# Binding along the edge strand of a DUF695 protein

A leucine on an edge strand sits at the heart of this site, offering both backbone hydrogen bonds and a hydrophobic side chain. It belongs to the target, a DUF695 domain-containing protein from Paenibacillaceae, whose partner here is a 69-residue minibinder. All structures and outcomes are computed rather than measured, and real binding may differ.

Target: MSDQWKVYLSKSKTLIRVDVGIIEDVPINDAVTLLEVNIKSRSFFSKKLDNELVGKVEDEIDSHLTDLDFVVGAITYADSKSFYYYTKQKDLLFNMLNKVLSKYKKLKCVISIGDDPNWQFYLENLYPDDLKSN

Starting binder: RHSEVEYIIEERREGGRTHYIVQVSPNLEVHIDITPRGRARVEFRGEAPEPIVELAREVAATLLRLLVN

Folding the sequences together gives this model.
Amino acid sequence: MSDQWKVYLSKSKTLIRVDVGIIEDVPINDAVTLLEVNIKSRSFFSKKLDNELVGKVEDEIDSHLTDLDFVVGAITYADSKSFYYYTKQKDLLFNMLNKVLSKYKKLKCVISIGDDPNWQFYLENLYPDDLKSN
Amino acid sequence: RHSEVEYIIEERREGGRTHYIVQVSPNLEVHIDITPRGRARVEFRGEAPEPIVELAREVAATLLRLLVN
Repeated sequence: MSDQWKVYLSKSKTLIRVDVGIIEDVPINDAVTLLEVNIKSRSFFSKKLDNELVGKVEDEIDSHLTDLDFVVGAITYADSKSFYYYTKQKDLLFNMLNKVLSKYKKLKCVISIGDDPNWQFYLENLYPDDLKSN
Repeated sequence: RHSEVEYIIEERREGGRTHYIVQVSPNLEVHIDITPRGRARVEFRGEAPEPIVELAREVAATLLRLLVN
């Protein structure tokens, strides 16, 4: 677990929060599954996302993570927020995410899962491009 | 693609309040202070030619849209 985080505004007008310290210990070919949790308001007429409520979701998820799970970042959009995790235990993390998220009836939550053994999404979509020698 | 950095943001959290600082130019900063209830105050610190001030106002508006609510 790293304690070095950066926040930036992207050219696509999203707010990115990312753990940049983890790049020094990326568990390539070890934590091979990427999970995205995308959270929106369930209300069609109010697109405003309750940031306090989303913060409670994030905190509850974090309280259940183990050292086989890695919190790598988040993207804030105008009407949704995505949290990103890499994991060595995809089935356990997926089941835990479903249990936690089901408690929040005011939110529409979508979990997406994919294999990313080289952490390509982290390196190309979260890690700030002004820190790369690329 | 989200990793293309437009502005680095300094974030400071204190007692449920969050303060954001964005350096728009060498001599102009945008400060946004958000309470736990989602109220925001925006302050522009420094000075710059009017086109740069307008850019700072656009940055503030964008951040408020993303951070408030």

Binder residues 4 to 9 pair with the target strand carrying V7, L9 and K11, while a binder helix brings L66 against target T14, T76 and Y77. Edits always refer to the binder, and each mutant is built on the best design so far, the baseline.

## The paired strand and its flanks

The V5I+I8Q+I9V mutant may well bind as tightly as the baseline, by prediction, and is not kept. Binder V9 still pairs with target V7, and Q8 stays peripheral. The pose shifts, however, and binder E6 replaces residue 5 against target Y8 and P128, perhaps compensating for lost contacts.

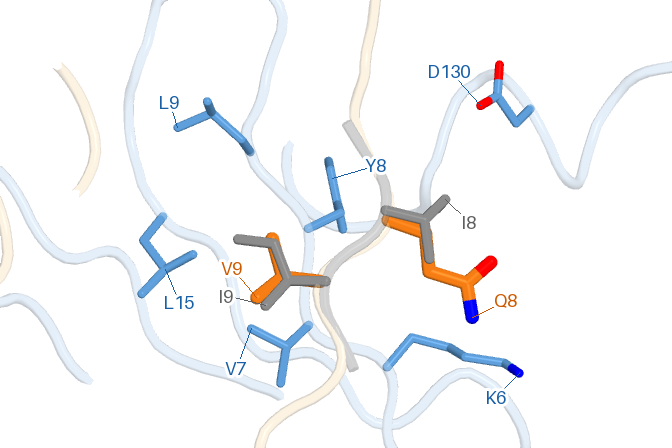
I9V and I8Q near target V7, Y8 and L9, with old side chains gray, new ones orange and target residues blue. Only one of the repeated predictions is pictured each time, with dashes for its possible hydrogen bonds; the text goes by what most predictions agree on, which may be fewer bonds.

For H2F+E4N+I9F, the predicted consequence for complex formation is a large loss. In the baseline, binder H2 hydrogen-bonds to target T14, E4 pairs with target K11, and I9 lies against the edge strand. The mutant cannot be placed reliably, so the cause stays open.

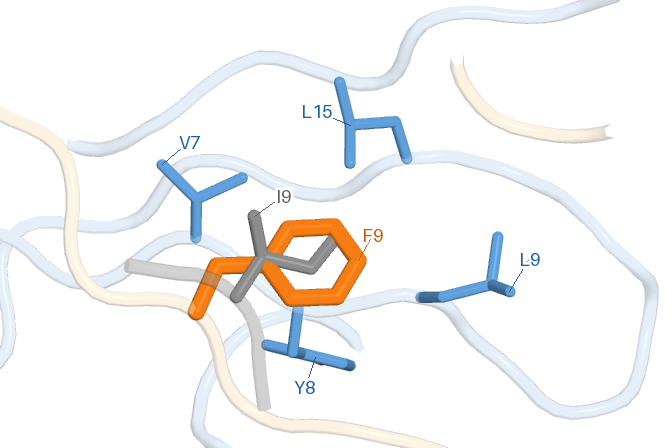
I9F beside target V7, Y8, L9 and L15.

Per the model, E11Q probably lowers affinity. Glutamine on the binder's second strand still touches target V7 but loses the salt bridge to target R17. The two side chains are similar in size, which points to the charge.

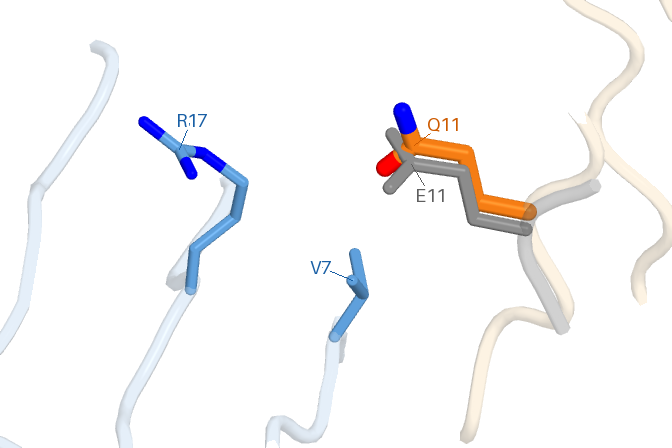
E11Q with target V7 and R17.

The E4S+Y20Q+N69H mutant is expected to bind less tightly than the baseline. Binder S4 gains a hydrogen bond to target D129, H69 gains one to the backbone of target L49, and Q20 remains marginal. These contacts do not explain the loss.

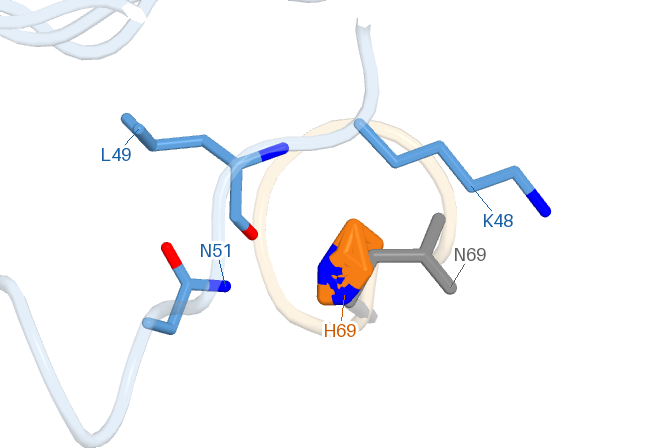
N69H near target K48, L49 and N51.

## The helix face

The computed consequence of R1K+I8S+T62S+L66F is a large loss of binding, with no dependable pose. Baseline T62 rests on target L9 and K13, one helical turn from binder L66. Phenylalanine might crowd target T76 and Y77, but the edits cannot be separated.

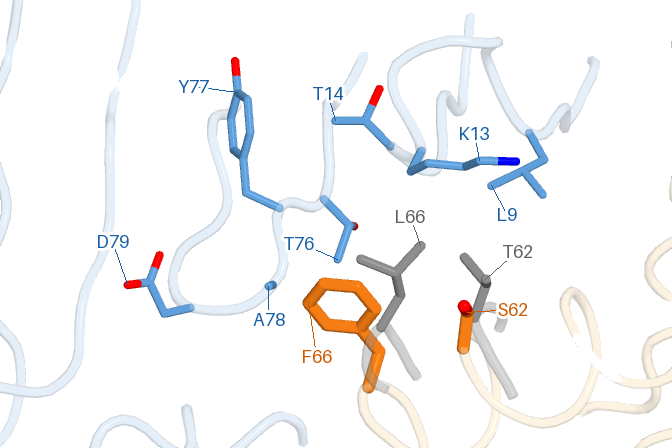
L66F and T62S, overlaid on the baseline pose, with target L9, K13, T76 and Y77.

According to the model, R1Y+P36D+L66P probably lowers affinity sharply, and no clear pose emerges. Proline lacks an amide hydrogen and could distort the helix where leucine meets target Y77. Binder D36 could also face repulsion from target E52.

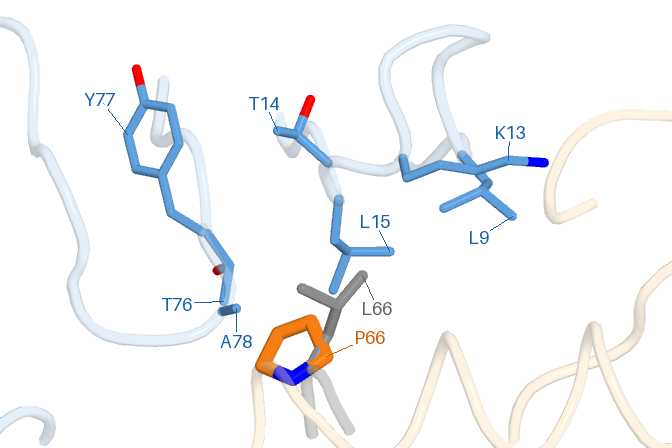
L66P, overlaid on the baseline pose, with target T14, T76 and Y77.

## The N-terminal loop and adjoining strand

The R1S+E4G+I9R mutant is predicted to bind far less tightly. Binder G4 stops pairing with target K11, R9 finds no lasting partner, and the pose shifts. Flexible glycine and charged arginine both seem ill suited to an extended segment lying on a largely hydrophobic patch.

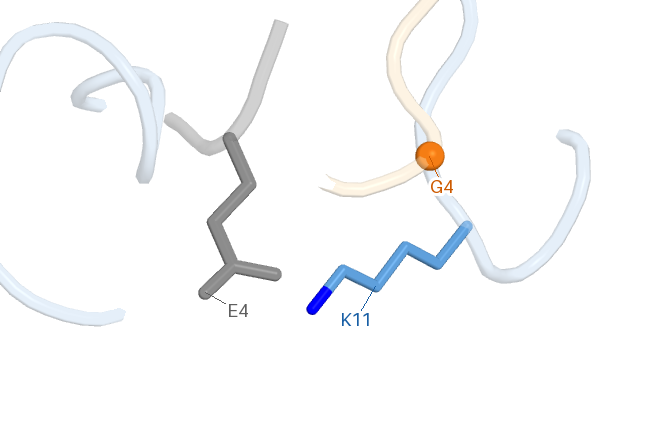
E4G beside target K11, with the old binder overlaid on the new pose.

For R1M+H2P+E6A, the predicted effect on complex formation is a gain, making this the baseline. Binder A6 keeps the backbone pairing with target L9 but gives up a salt bridge to target K13, and P2 loses histidine's hydrogen bond to target T14. Removing binder R1 from the vicinity of target K132 may relieve repulsion, and proline may stiffen the loop, though neither effect is isolated.

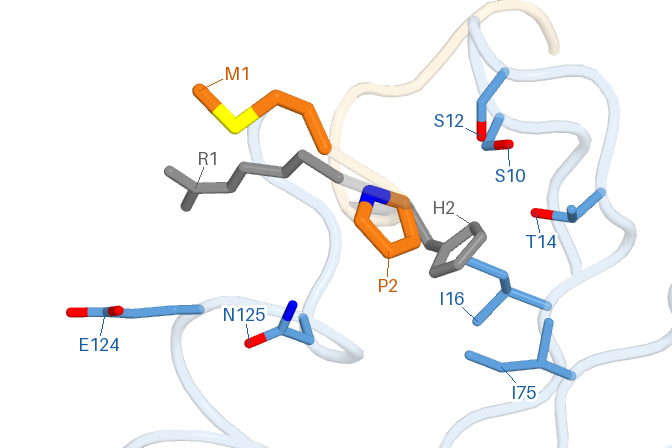
H2P and R1M near target S12, T14, I16 and N125.

Per the model, S3Y probably weakens binding greatly. Serine hydrogen-bonds to the backbone of target E124 and pairs its own backbone with target D129. Tyrosine leans on target I16 and N125 but makes neither bond, apparently a poor trade in this setting.

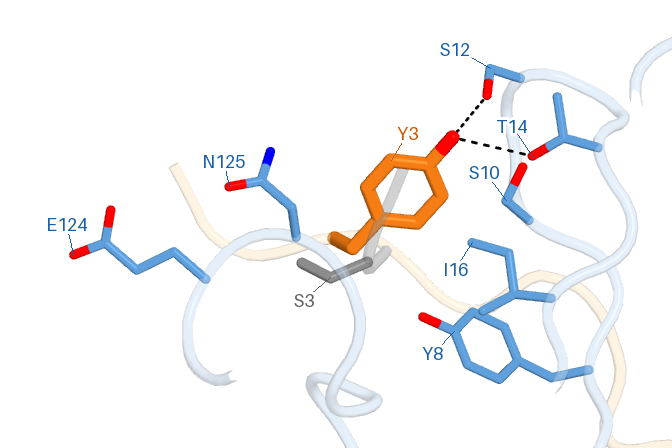
S3Y with target I16, E124 and N125.

Taken alone, I9V is expected to bind about as tightly as the baseline, which stands. Valine, also branched and hydrophobic, preserves the contacts with target V7, Y8 and L9, although binder L63 eases away from target L9.

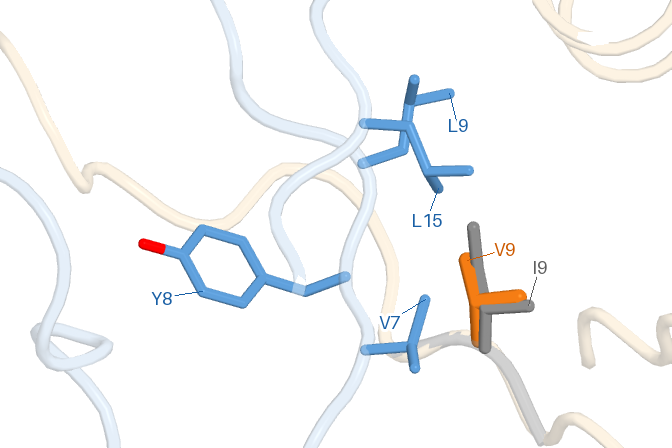
I9V against target V7, Y8, L9 and L15.

## The C-terminal tail, strand and helix

The modelled consequence of V68A is a gain in binding, and the edit is carried forward. Valine only grazes target K48 and N51, whereas alanine's backbone hydrogen-bonds to K48. The smaller side chain presumably lets the tail settle closer.

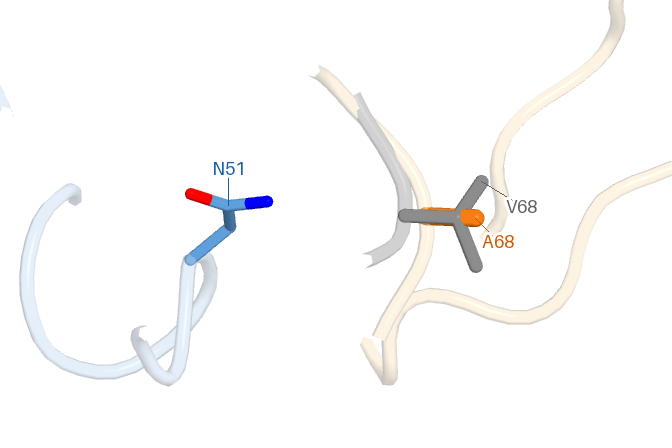
V68A beside target N51.

In the model, V5D+A6Q+N69K probably lowers affinity. Binder D5 leaves target Y8 and P128 to Q6, plausibly because aspartate fits badly beside acidic target D129 and D130. Binder S3 loses its hydrogen bonds, and K69 lacks those that asparagine makes to target N51.

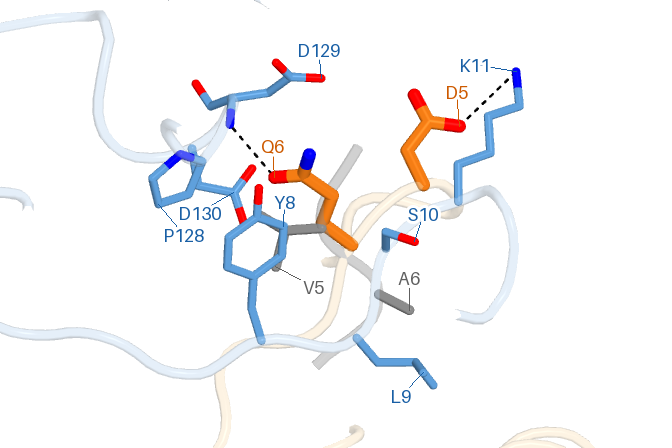
A6Q and V5D with target Y8, K11, P128 and D129.

The I9F+E11Q+L63V+R65I mutant is predicted to bind far less tightly. The pose shifts, leaving binder F9, Q11 and V63 without stable contacts, while I65 retains its backbone bond to target K48. E11Q, unfavorable on its own, likely explains part of this.

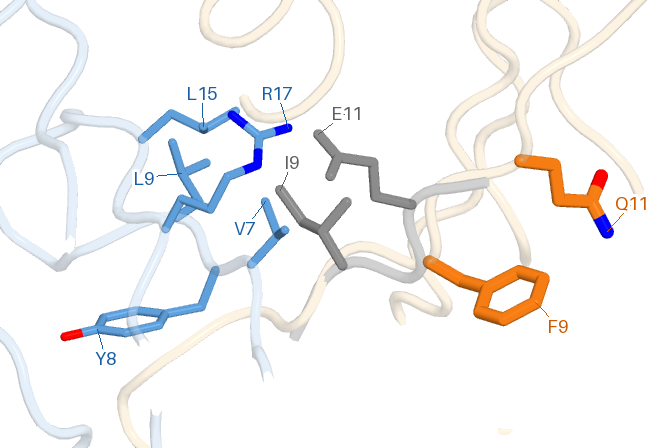
I9F and E11Q near target V7, Y8, L9 and R17.

For P2H+A6E+P36H, the computed result is essentially no difference in binding, so the baseline stays. Binder E6 recovers its salt bridge to target K13, H36 meets target E52, and H2 only brushes target N125. That salt bridge appears to add little here.

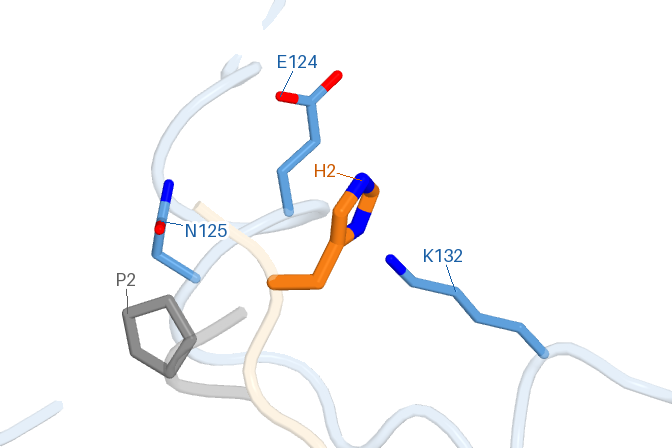
P2H near target E124, N125 and K132, with the old binder overlaid on the new pose.

Per the model, I8L+L66M+L67G probably cuts affinity severely, and the binder's placement becomes uncertain. Both baseline helix leucines contact target L15. Glycine would remove some of that packing and could loosen the helix, although its share of the loss is unknown.

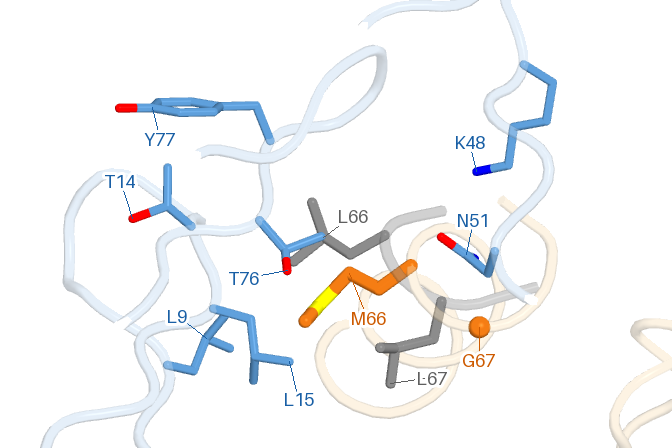
L66M and L67G, overlaid on the baseline pose, with target T14, L15, T76 and Y77.

## The rims of the site

The S3Y+I8L+I9V+G38A mutant may well bind more tightly, by prediction, and becomes the baseline. Binder Y3 now nestles among target S10, I16, N125, L126 and P128, hydrogen-bonding to the L126 backbone. Binder L8 closes on target Y8, V9 holds the strand pairing, and A38 reaches target N51 and E52, where glycine has no stable contact. Since S3Y alone fares badly and I9V alone is neutral, the gain seems to depend on context, and no single edit can take the credit.

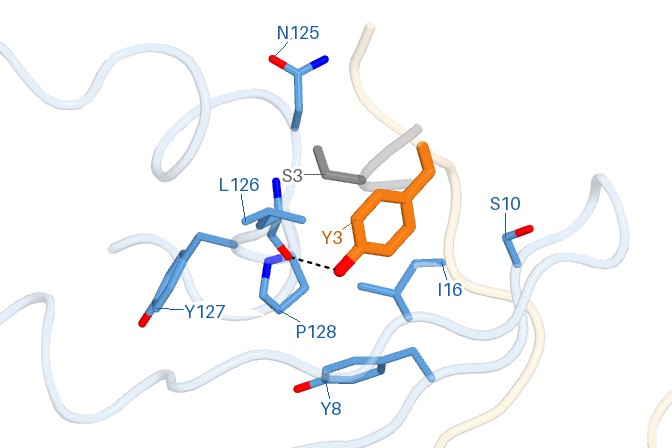
S3Y among target S10, I16, N125, L126 and P128.

The predicted consequence of E4S+L63V+A68L is a large loss of binding, without a trustworthy pose. Serine cannot keep the salt bridge that binder E4 now makes with target K11, and valine may fall short of target L9. Leucine also returns bulk to the tail beside target K48 and N51. Any of these could contribute.

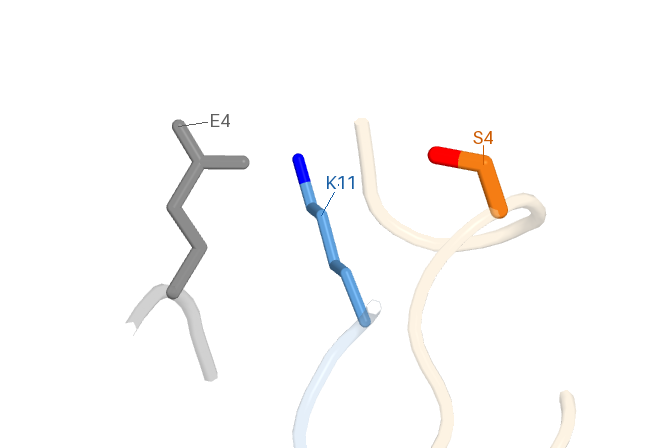
E4S, overlaid on the baseline pose, beside target K11.

## The whole interface

The best design carries R1M+H2P+S3Y+E6A+I8L+I9V+G38A+V68A. It has a confidently modelled interface and is predicted to bind far better than the start.

Final binder: MPYEVAYLVEERREGGRTHYIVQVSPNLEVHIDITPRARARVEFRGEAPEPIVELAREVAATLLRLLAN

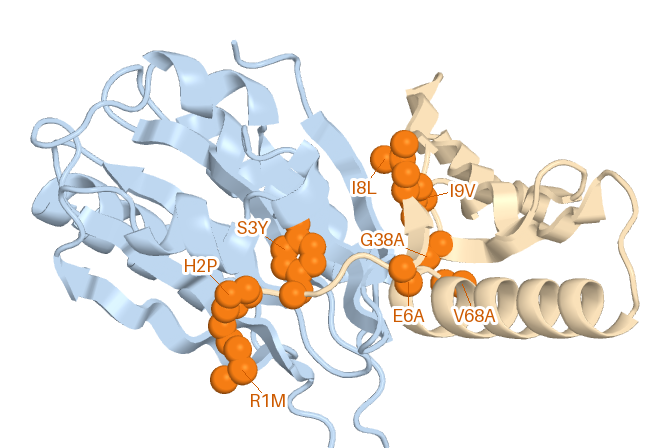
The final complex, with the target pale blue, the binder pale orange and side chains that differ from the start as orange spheres.

The predictions favor a binder whose residues 4, 6, 7 and 9 pair backbone to backbone with target K11, L9 and V7. Position 9 suits isoleucine or valine, position 6 needs no charge, and position 11 prefers glutamate opposite target R17. Glutamate at 4 and leucines at 63, 66 and 67 look worth keeping, though they are only ever changed alongside other residues.

At the rims, the predictions favor a small alanine at binder 68. Tyrosine at 3 is favored only in the design that also has L8, V9, A38 and A68. They argue against neutralizing binder E11 and, less directly, against aromatic or charged residues at 9, aspartate at 5, and proline or glycine on the helix face.